Side-chain replacements in a nanobody against a TfoX/Sxy family protein

The target was a bacterial TfoX/Sxy family protein.

Target sequence: MARDWLLEEMVREALGDTTGITEKAMFGGLCWLLDGHLLCAASQKGMMVRLGKGEDGWALAHPEIVTVTMGERTMPGWVRVPPGPSRDDDMLRRNLIDKAVTFVARLSSKPGLR

Starting nanobody, numbered sequentially rather than by an antibody scheme: QWQLVESGGGLVQAGGSLRLSCTASGFKLSNFENGWYRQTAGNEREWVAFIDHDDNAFEADSVKGRFTISRDNAKNTVYLQMNSLKPEDTAVYYCAALHFIPFEDSWGQGTPVTVSS

Co-folded model of the target and the binder:
């Protein structure tokens, strides 16, 4: 398991008082969900952050941030942030997480629990 | 009323292939994000694959290039295509639909896969 305990705590701090957060072991590290939808993940490979299809351009302008890939497949709306910036750039980390919460909250706005 | 049923497991020789299916009843699988997990005796469930709302497919590093997750919304079914199977892939495989909090994820009963050397 390639956990990054310090980065995980930094993500928890950036999530702050956000309600509806759960944690699961996924992606070789720890993943956060908001109301059952994937939000972001952290590991020794940095962060994966869900910004939303068509809403990731601002983050991709950052020289170290790239679209998540699985082999030859790209995952539009998902960005990967290397471990260095993930740990060291508090403003970037908080902004990415804040944008992810905003996007994912729109997905979970519909009732359907019964 | 909400159920997930896995099928397609069995005994296969190393290098072989299996296709697992997971069919939902009582709810539309496409309303949830779905995954495959596996568990060996004495260990916690290990994430294997995930498919998000936009059909982006993710596979764990240990199975990347060999396993592929996909979904057929018309059949209300998620699949795991397992190729180039290894003895290390021996486990009980579970599918999941990730639910809105505070409810737990929906899990199936599991389908055993045994890969002989």
């Amino acid at each position: 398991m390639a956990r990054d305990w310090l980065l995980e705590e930094m993500v928890r701090e950036a999530l702050g008082d956000t309600t509806g957060i759960t944690e699961k072991a996924m992606f070789g590290g720890l993943c956060w969900l908001l109301d059952g939808h994937l939000l972001c993940a952290a590991s020794q490979k940095g962060m994966m952050v869900r910004l939303g299809k068509g809403e990731d351009g601002w983050a991709l302008a950052h020289p170290e941030i790239v679209t998540v890939t699985m082999g030859e497949r790209t995952m539009p709306g998902w960005v990967r942030v290397p471990p260095g910036p993930s740990r060291d750039d508090d403003m970037l980390r908080r902004n990415l997480i804040d944008k992810a919460v905003t996007f994912v909250a729109r997905l979970s706005s519909k009732p359907g629990l019964r | 009323q909400w159920q997930l049923v896995e099928s397609g497991g069995g005994l296969v020789q190393a290098g072989g292939s299996l296709r697992l299916s997971c069919t939902a009843s009582g709810f539309k699988l496409s309303n949830f994000e779905n995954g495959w997990y596996r568990q060996t005796a004495g260990n916690e469930r290990e994430w294997v694959a995930f498919i998000d709302h936009d059909d982006n497919a993710f596979e764990a590093d240990s199975v990347k290039g060999r396993f592929t997750i996909s979904r057929d919304n018309a059949k209300n079914t998620v699949y795991l295509q397992m190729n180039s199977l290894k003895p290390e892939d021996t486990a009980v495989y579970y599918c999941a639909a990730l639910h809105f909090i505070p409810f737990e994820d929906s899990w199936g009963q599991g389908t055993p896969v045994t890969v002989s050397s």

Every structure and binding outcome described here came from computation, not from experiment.

1. The first candidate combined F50W and D54K in the binder's CDR2. F50 had rested against target M26 and L38, while D54 had grazed target K53. The candidate was predicted to fall far short of its parent, the starting design, which was kept. No reliable pose emerged, so neither replacement could be singled out.

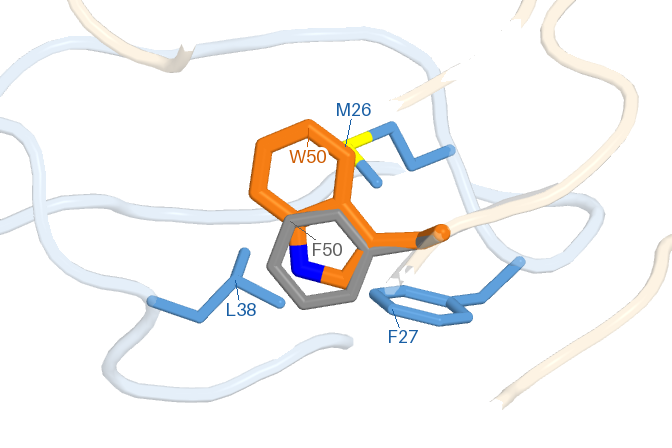
F50W overlaid on the parent's pose near target M26, F27 and L38, with the old side chain gray, the new one orange and target residues blue. Each close-up shows one of several predicted models, with close polar atoms joined by dashes; the text counts only contacts that most of the models share.

2. H53Y in CDR2 was paired with H99Y in CDR3. H53 had brushed target H37 and R50, and H99 had shared a backbone-to-backbone hydrogen bond with target G36. After these replacements, the binder was expected to bind far more loosely. It could not be placed with confidence, leaving each tyrosine's part unclear.

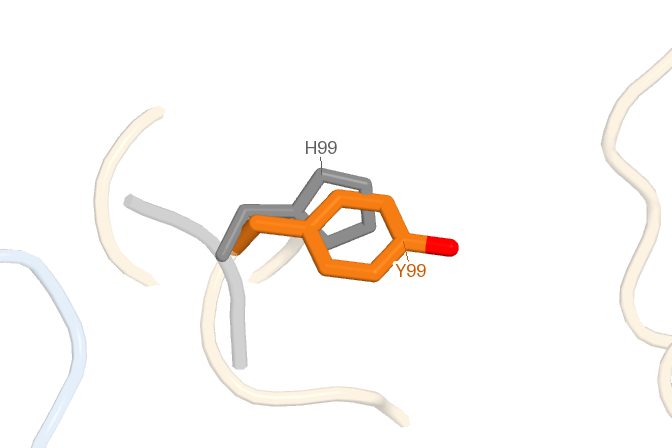
H99Y overlaid on the parent's pose, with no target residue near enough to draw.

3. The F100M variant changed a CDR3 ring that had lain against target D35 and L113. It was modelled as neither stronger nor weaker, and the parent stayed. Methionine found no lasting contact, suggesting that the ring's contacts brought little net benefit.

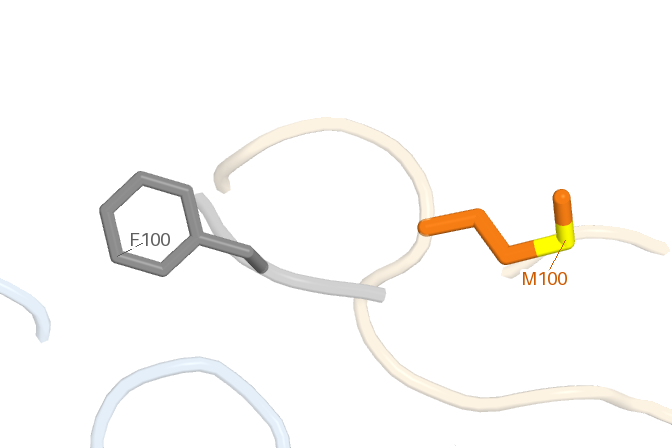
F100M with the parent overlaid on the new pose and no target residue near enough to draw.

4. F58G removed a CDR2 side chain nestled among target F27, M48, M70, M75 and W78. The candidate underperformed the parent in the prediction. It had no dependable pose, but glycine probably left this hydrophobic pocket empty.

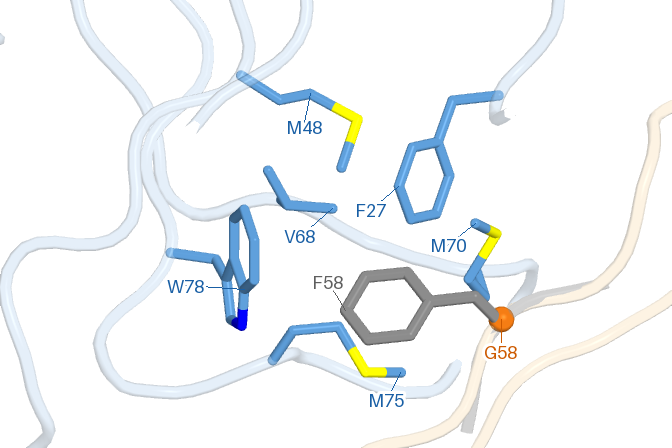
F58G overlaid on the parent's pose among target F27, M48, V68, M70, M75 and W78.

5. D54T replaced the CDR2 aspartate at the fringe of target K53. Afterward, predicted binding was looser, and no pose was trustworthy. Losing a negative charge near basic target residues may have mattered, although so faint a contact did not explain the result.

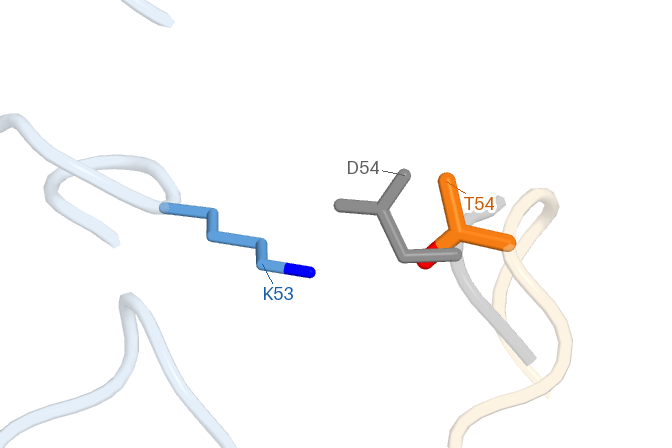
D54T beside target K53.

6. This variant carried F50M in CDR2 and I101K in CDR3, where the parent had touched target M26 and L38, and target D35, respectively. It was by far the stronger predicted binder and became the parent. M50 kept both hydrophobic partners, K101 made no steady contact, and binder E33 gained a hydrogen bond to target H37 and packing against target L38. Flexible methionine may have let the surfaces settle together better, but neither replacement was tested alone.

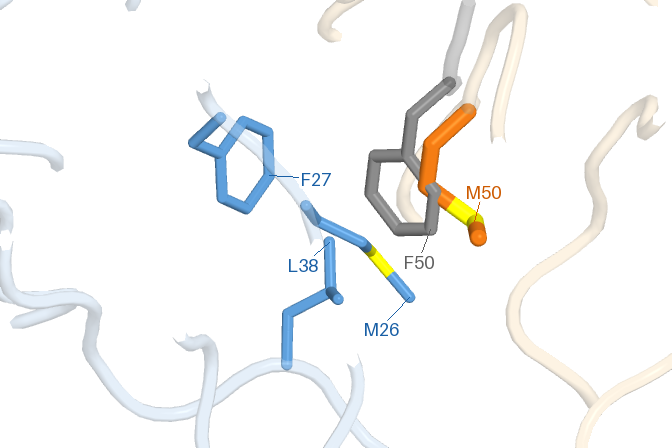
F50M beside target M26, F27 and L38.

7. H53T shortened a CDR2 residue that, in the new parent, leaned on L107 in a target helix. The candidate was computed to outperform the parent and was carried forward. T53 hydrogen-bonded to target R50, and binder F32 came to rest on target G112. A small hydroxyl-bearing side chain plausibly suited the arginine better than the histidine ring had.

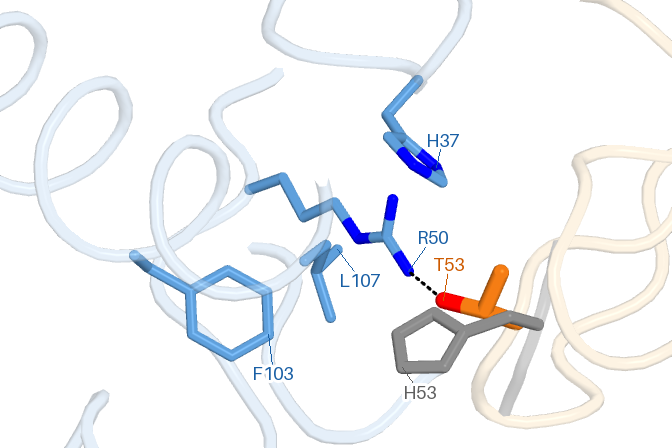
H53T near target H37, R50, F103 and L107.

8. F58G was made in the updated parent, whose ring still sat among target F27, M48, M70, M75 and W78. After the replacement, binding was expected to be far looser. G58 only skimmed target M70 and R73, and binder A57 lost its backbone hydrogen bond to that arginine. The ring apparently both filled the pocket and steadied the neighboring backbone.

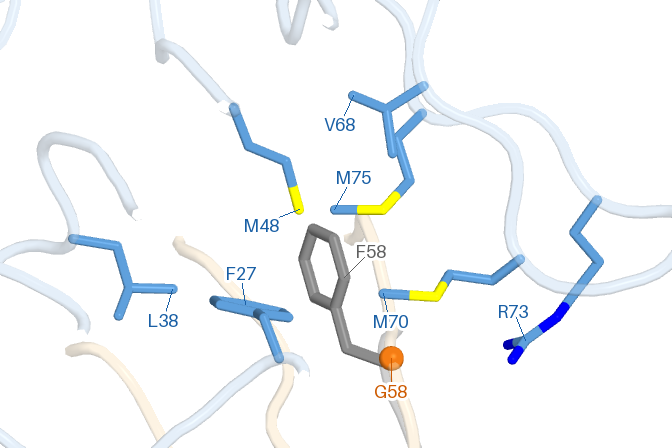
F58G with target F27, M48, M70, R73 and M75 among the residues drawn.

9. The F58S variant put serine in place of the same pocket-bound ring. It was modelled as a much weaker binder than the parent and had no reliable pose. A short polar group was probably a poor match for the target's methionines and aromatic rings.

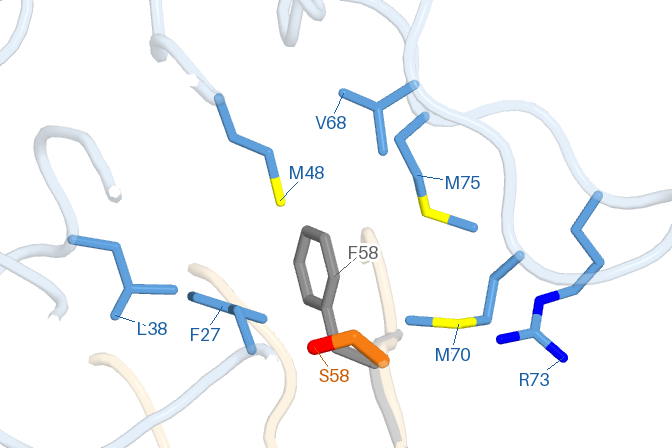
F58S overlaid on the parent's pose near target F27, M48, M70 and M75.

10. D52Q altered a CDR2 aspartate that had pressed against target R50, formed a salt bridge with it and hydrogen-bonded to target W78. The candidate was predicted to trail the parent by a wide margin. Its placement was uncertain, but neutral glutamine could not keep the salt bridge, and its extra length may have spoiled the hydrogen bond.

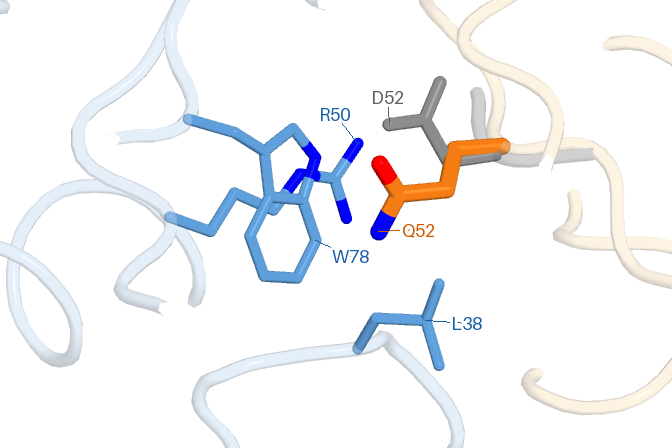
D52Q overlaid on the parent's pose beside target L38, R50 and W78.

11. G26F added a ring in CDR1, where glycine had just reached target L113. After the change, the binder was expected to bind much as before, so the parent was retained. F26 found no stable partner, and binder F32 lost its contact with target G112. The position seemed too peripheral for added bulk to help.

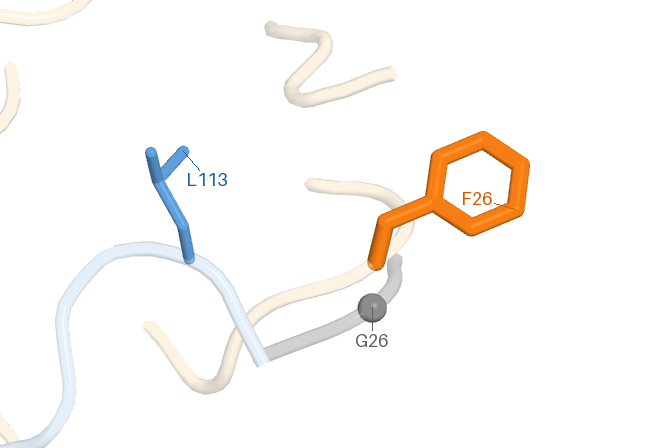
G26F near target L113.

12. The F100G variant removed a CDR3 ring that by then rested only on target D35. It was the stronger binder in the prediction and became the parent. G100 lightly brushed target D35 and G36, while binder F32 no longer lay against target G112. These contacts did not explain the gain. Since methionine had made no difference in the starting design, glycine's small size or backbone freedom may have eased the fit against this target loop.

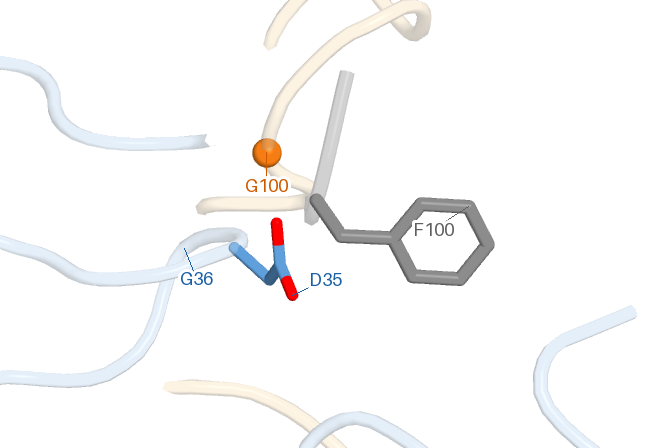
F100G beside target D35 and G36.

13. F58K placed lysine where phenylalanine had contacted target F27, M48, M70, M75 and W78. The candidate was computed to perform far below the parent and gave no convincing pose. Burying a charge among these nonpolar side chains was probably costly.

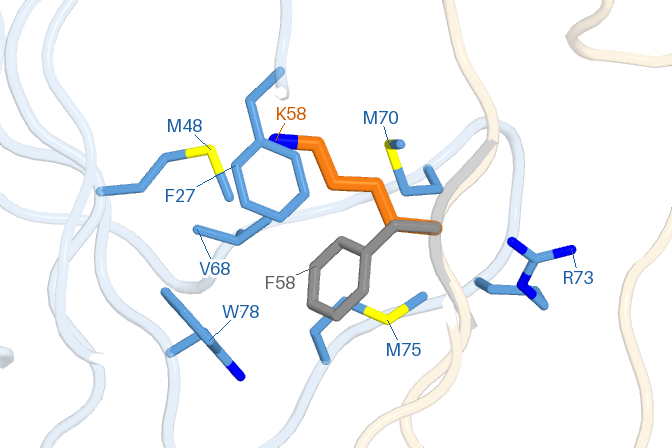
F58K overlaid on the parent's pose near target F27, M48, M70, M75 and W78.

14. L98Y enlarged a CDR3 residue lying against target K24 and G36. After the replacement, predicted binding was about the same, and the parent stayed. Tyrosine kept those partners and also reached target M26 and L33. The wider contact may have been offset by the cost of accommodating a larger, more polar side chain.

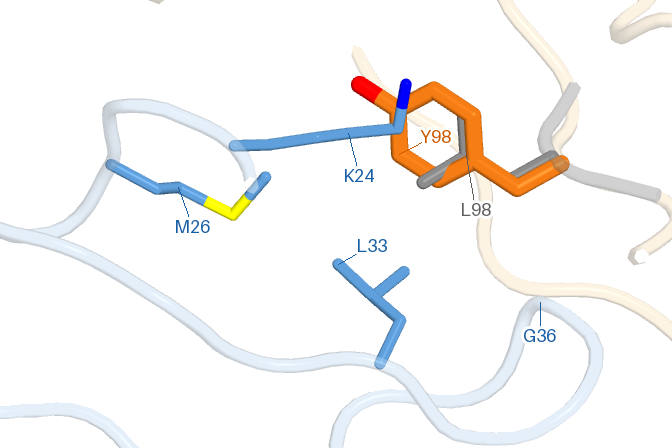
L98Y among target K24, M26, L33 and G36.

15. This variant joined F58W in CDR2 with G100L in CDR3. F58 had occupied the target's hydrophobic pocket, and G100 had grazed target D35 and G36. The variant was modelled as the weaker binder by far. W58 kept the pocket contacts and added target V68, while L100 held no steady contact. Binder D54 gained packing and a backbone hydrogen bond with target K53, but binder M50 lost its contact with target L38. The larger ring may have shifted the binder, or leucine may have undone glycine's benefit; the two effects could not be separated.

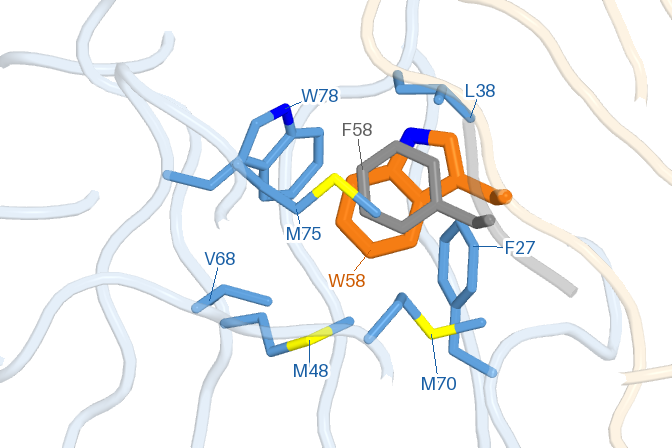
F58W among target F27, L38, M48, V68, M70, M75 and W78.

16. N31R changed a CDR1 residue in marginal contact with target H37 and G112. The candidate was predicted to perform like the parent and was not adopted. Arginine touched the same residues just as faintly, apparently finding no partner for its charge.

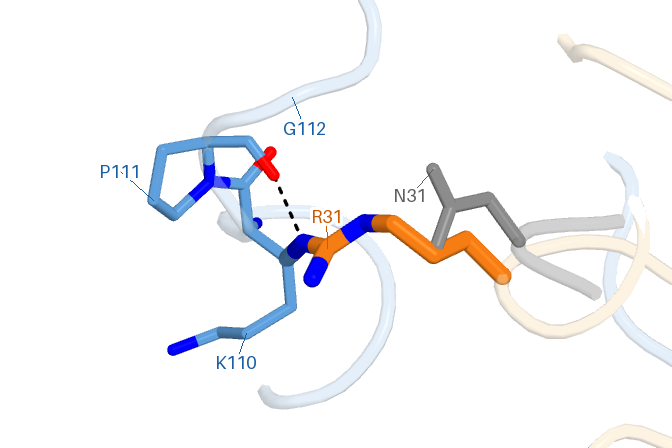
N31R near target K110, P111 and G112.

17. F58G was applied to the parent carrying G100, taking the ring from among target F27, M48, M70, M75 and W78. Afterward, the binder was expected to hold far more loosely. G58 scarcely reached target M70 and R73, and binder A57 again lost its backbone hydrogen bond to the latter. A new contact between binder K64 and target G71 evidently could not make up for the vacant pocket.

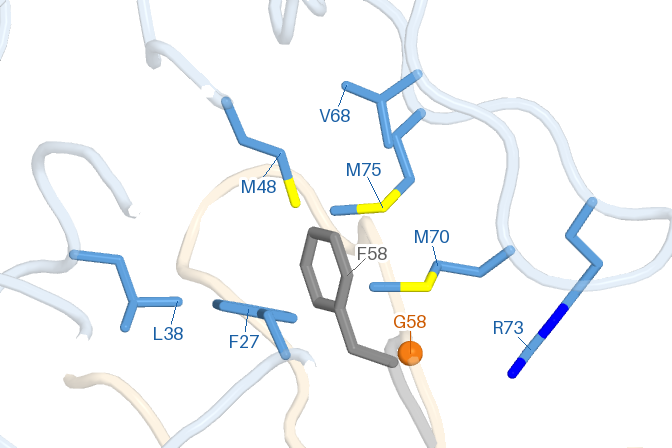
F58G near target F27, L38, M48, V68, M70, R73 and M75.

The best design overall was candidate 12, which carried F50M, H53T, F100G and I101K. It had a confidently modelled interface and was predicted to bind far better than the start.

Final sequence: QWQLVESGGGLVQAGGSLRLSCTASGFKLSNFENGWYRQTAGNEREWVAMIDTDDNAFEADSVKGRFTISRDNAKNTVYLQMNSLKPEDTAVYYCAALHGKPFEDSWGQGTPVTVSS

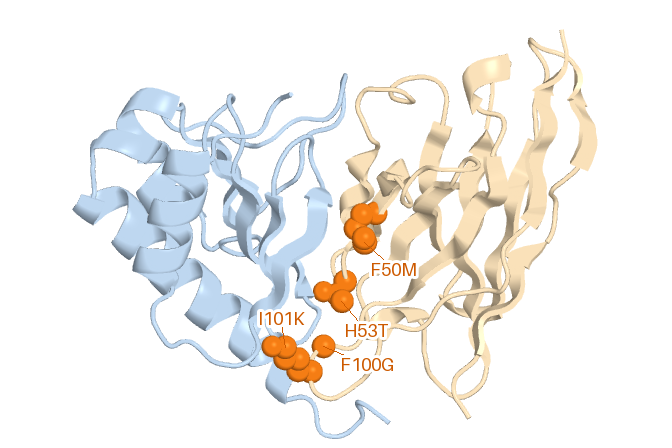
The whole final complex, with the target pale blue, the binder pale orange and the side chains that differ from the start as orange spheres.

Against this target, the predictions most consistently favored phenylalanine at binder position 58, in the pocket formed by target F27, M48, M70, M75 and W78. Glycine, serine and lysine all fared worse there, as did tryptophan when paired with G100L. Nearby, binder framework residue W47 covered target M26 and F27, and binder M50 covered target M26 and L38. Methionine was favored at that position, though only in combination with I101K.

Around target R50, the predictions favored acidic and small polar side chains. In the final model, binder E33, D52 and D54 formed salt bridges with it, and T53 added a hydrogen bond. Binder E59 and D105 paired with target R73 and K24, respectively, but were never varied. In CDR3, glycine was preferred to phenylalanine at position 100.

The predictions argued against emptying the hydrophobic pocket, putting a polar or charged group in it, or giving up the aspartates at binder positions 52 and 54. They offered no reward for the larger side chains tried at binder positions 26, 31 and 98.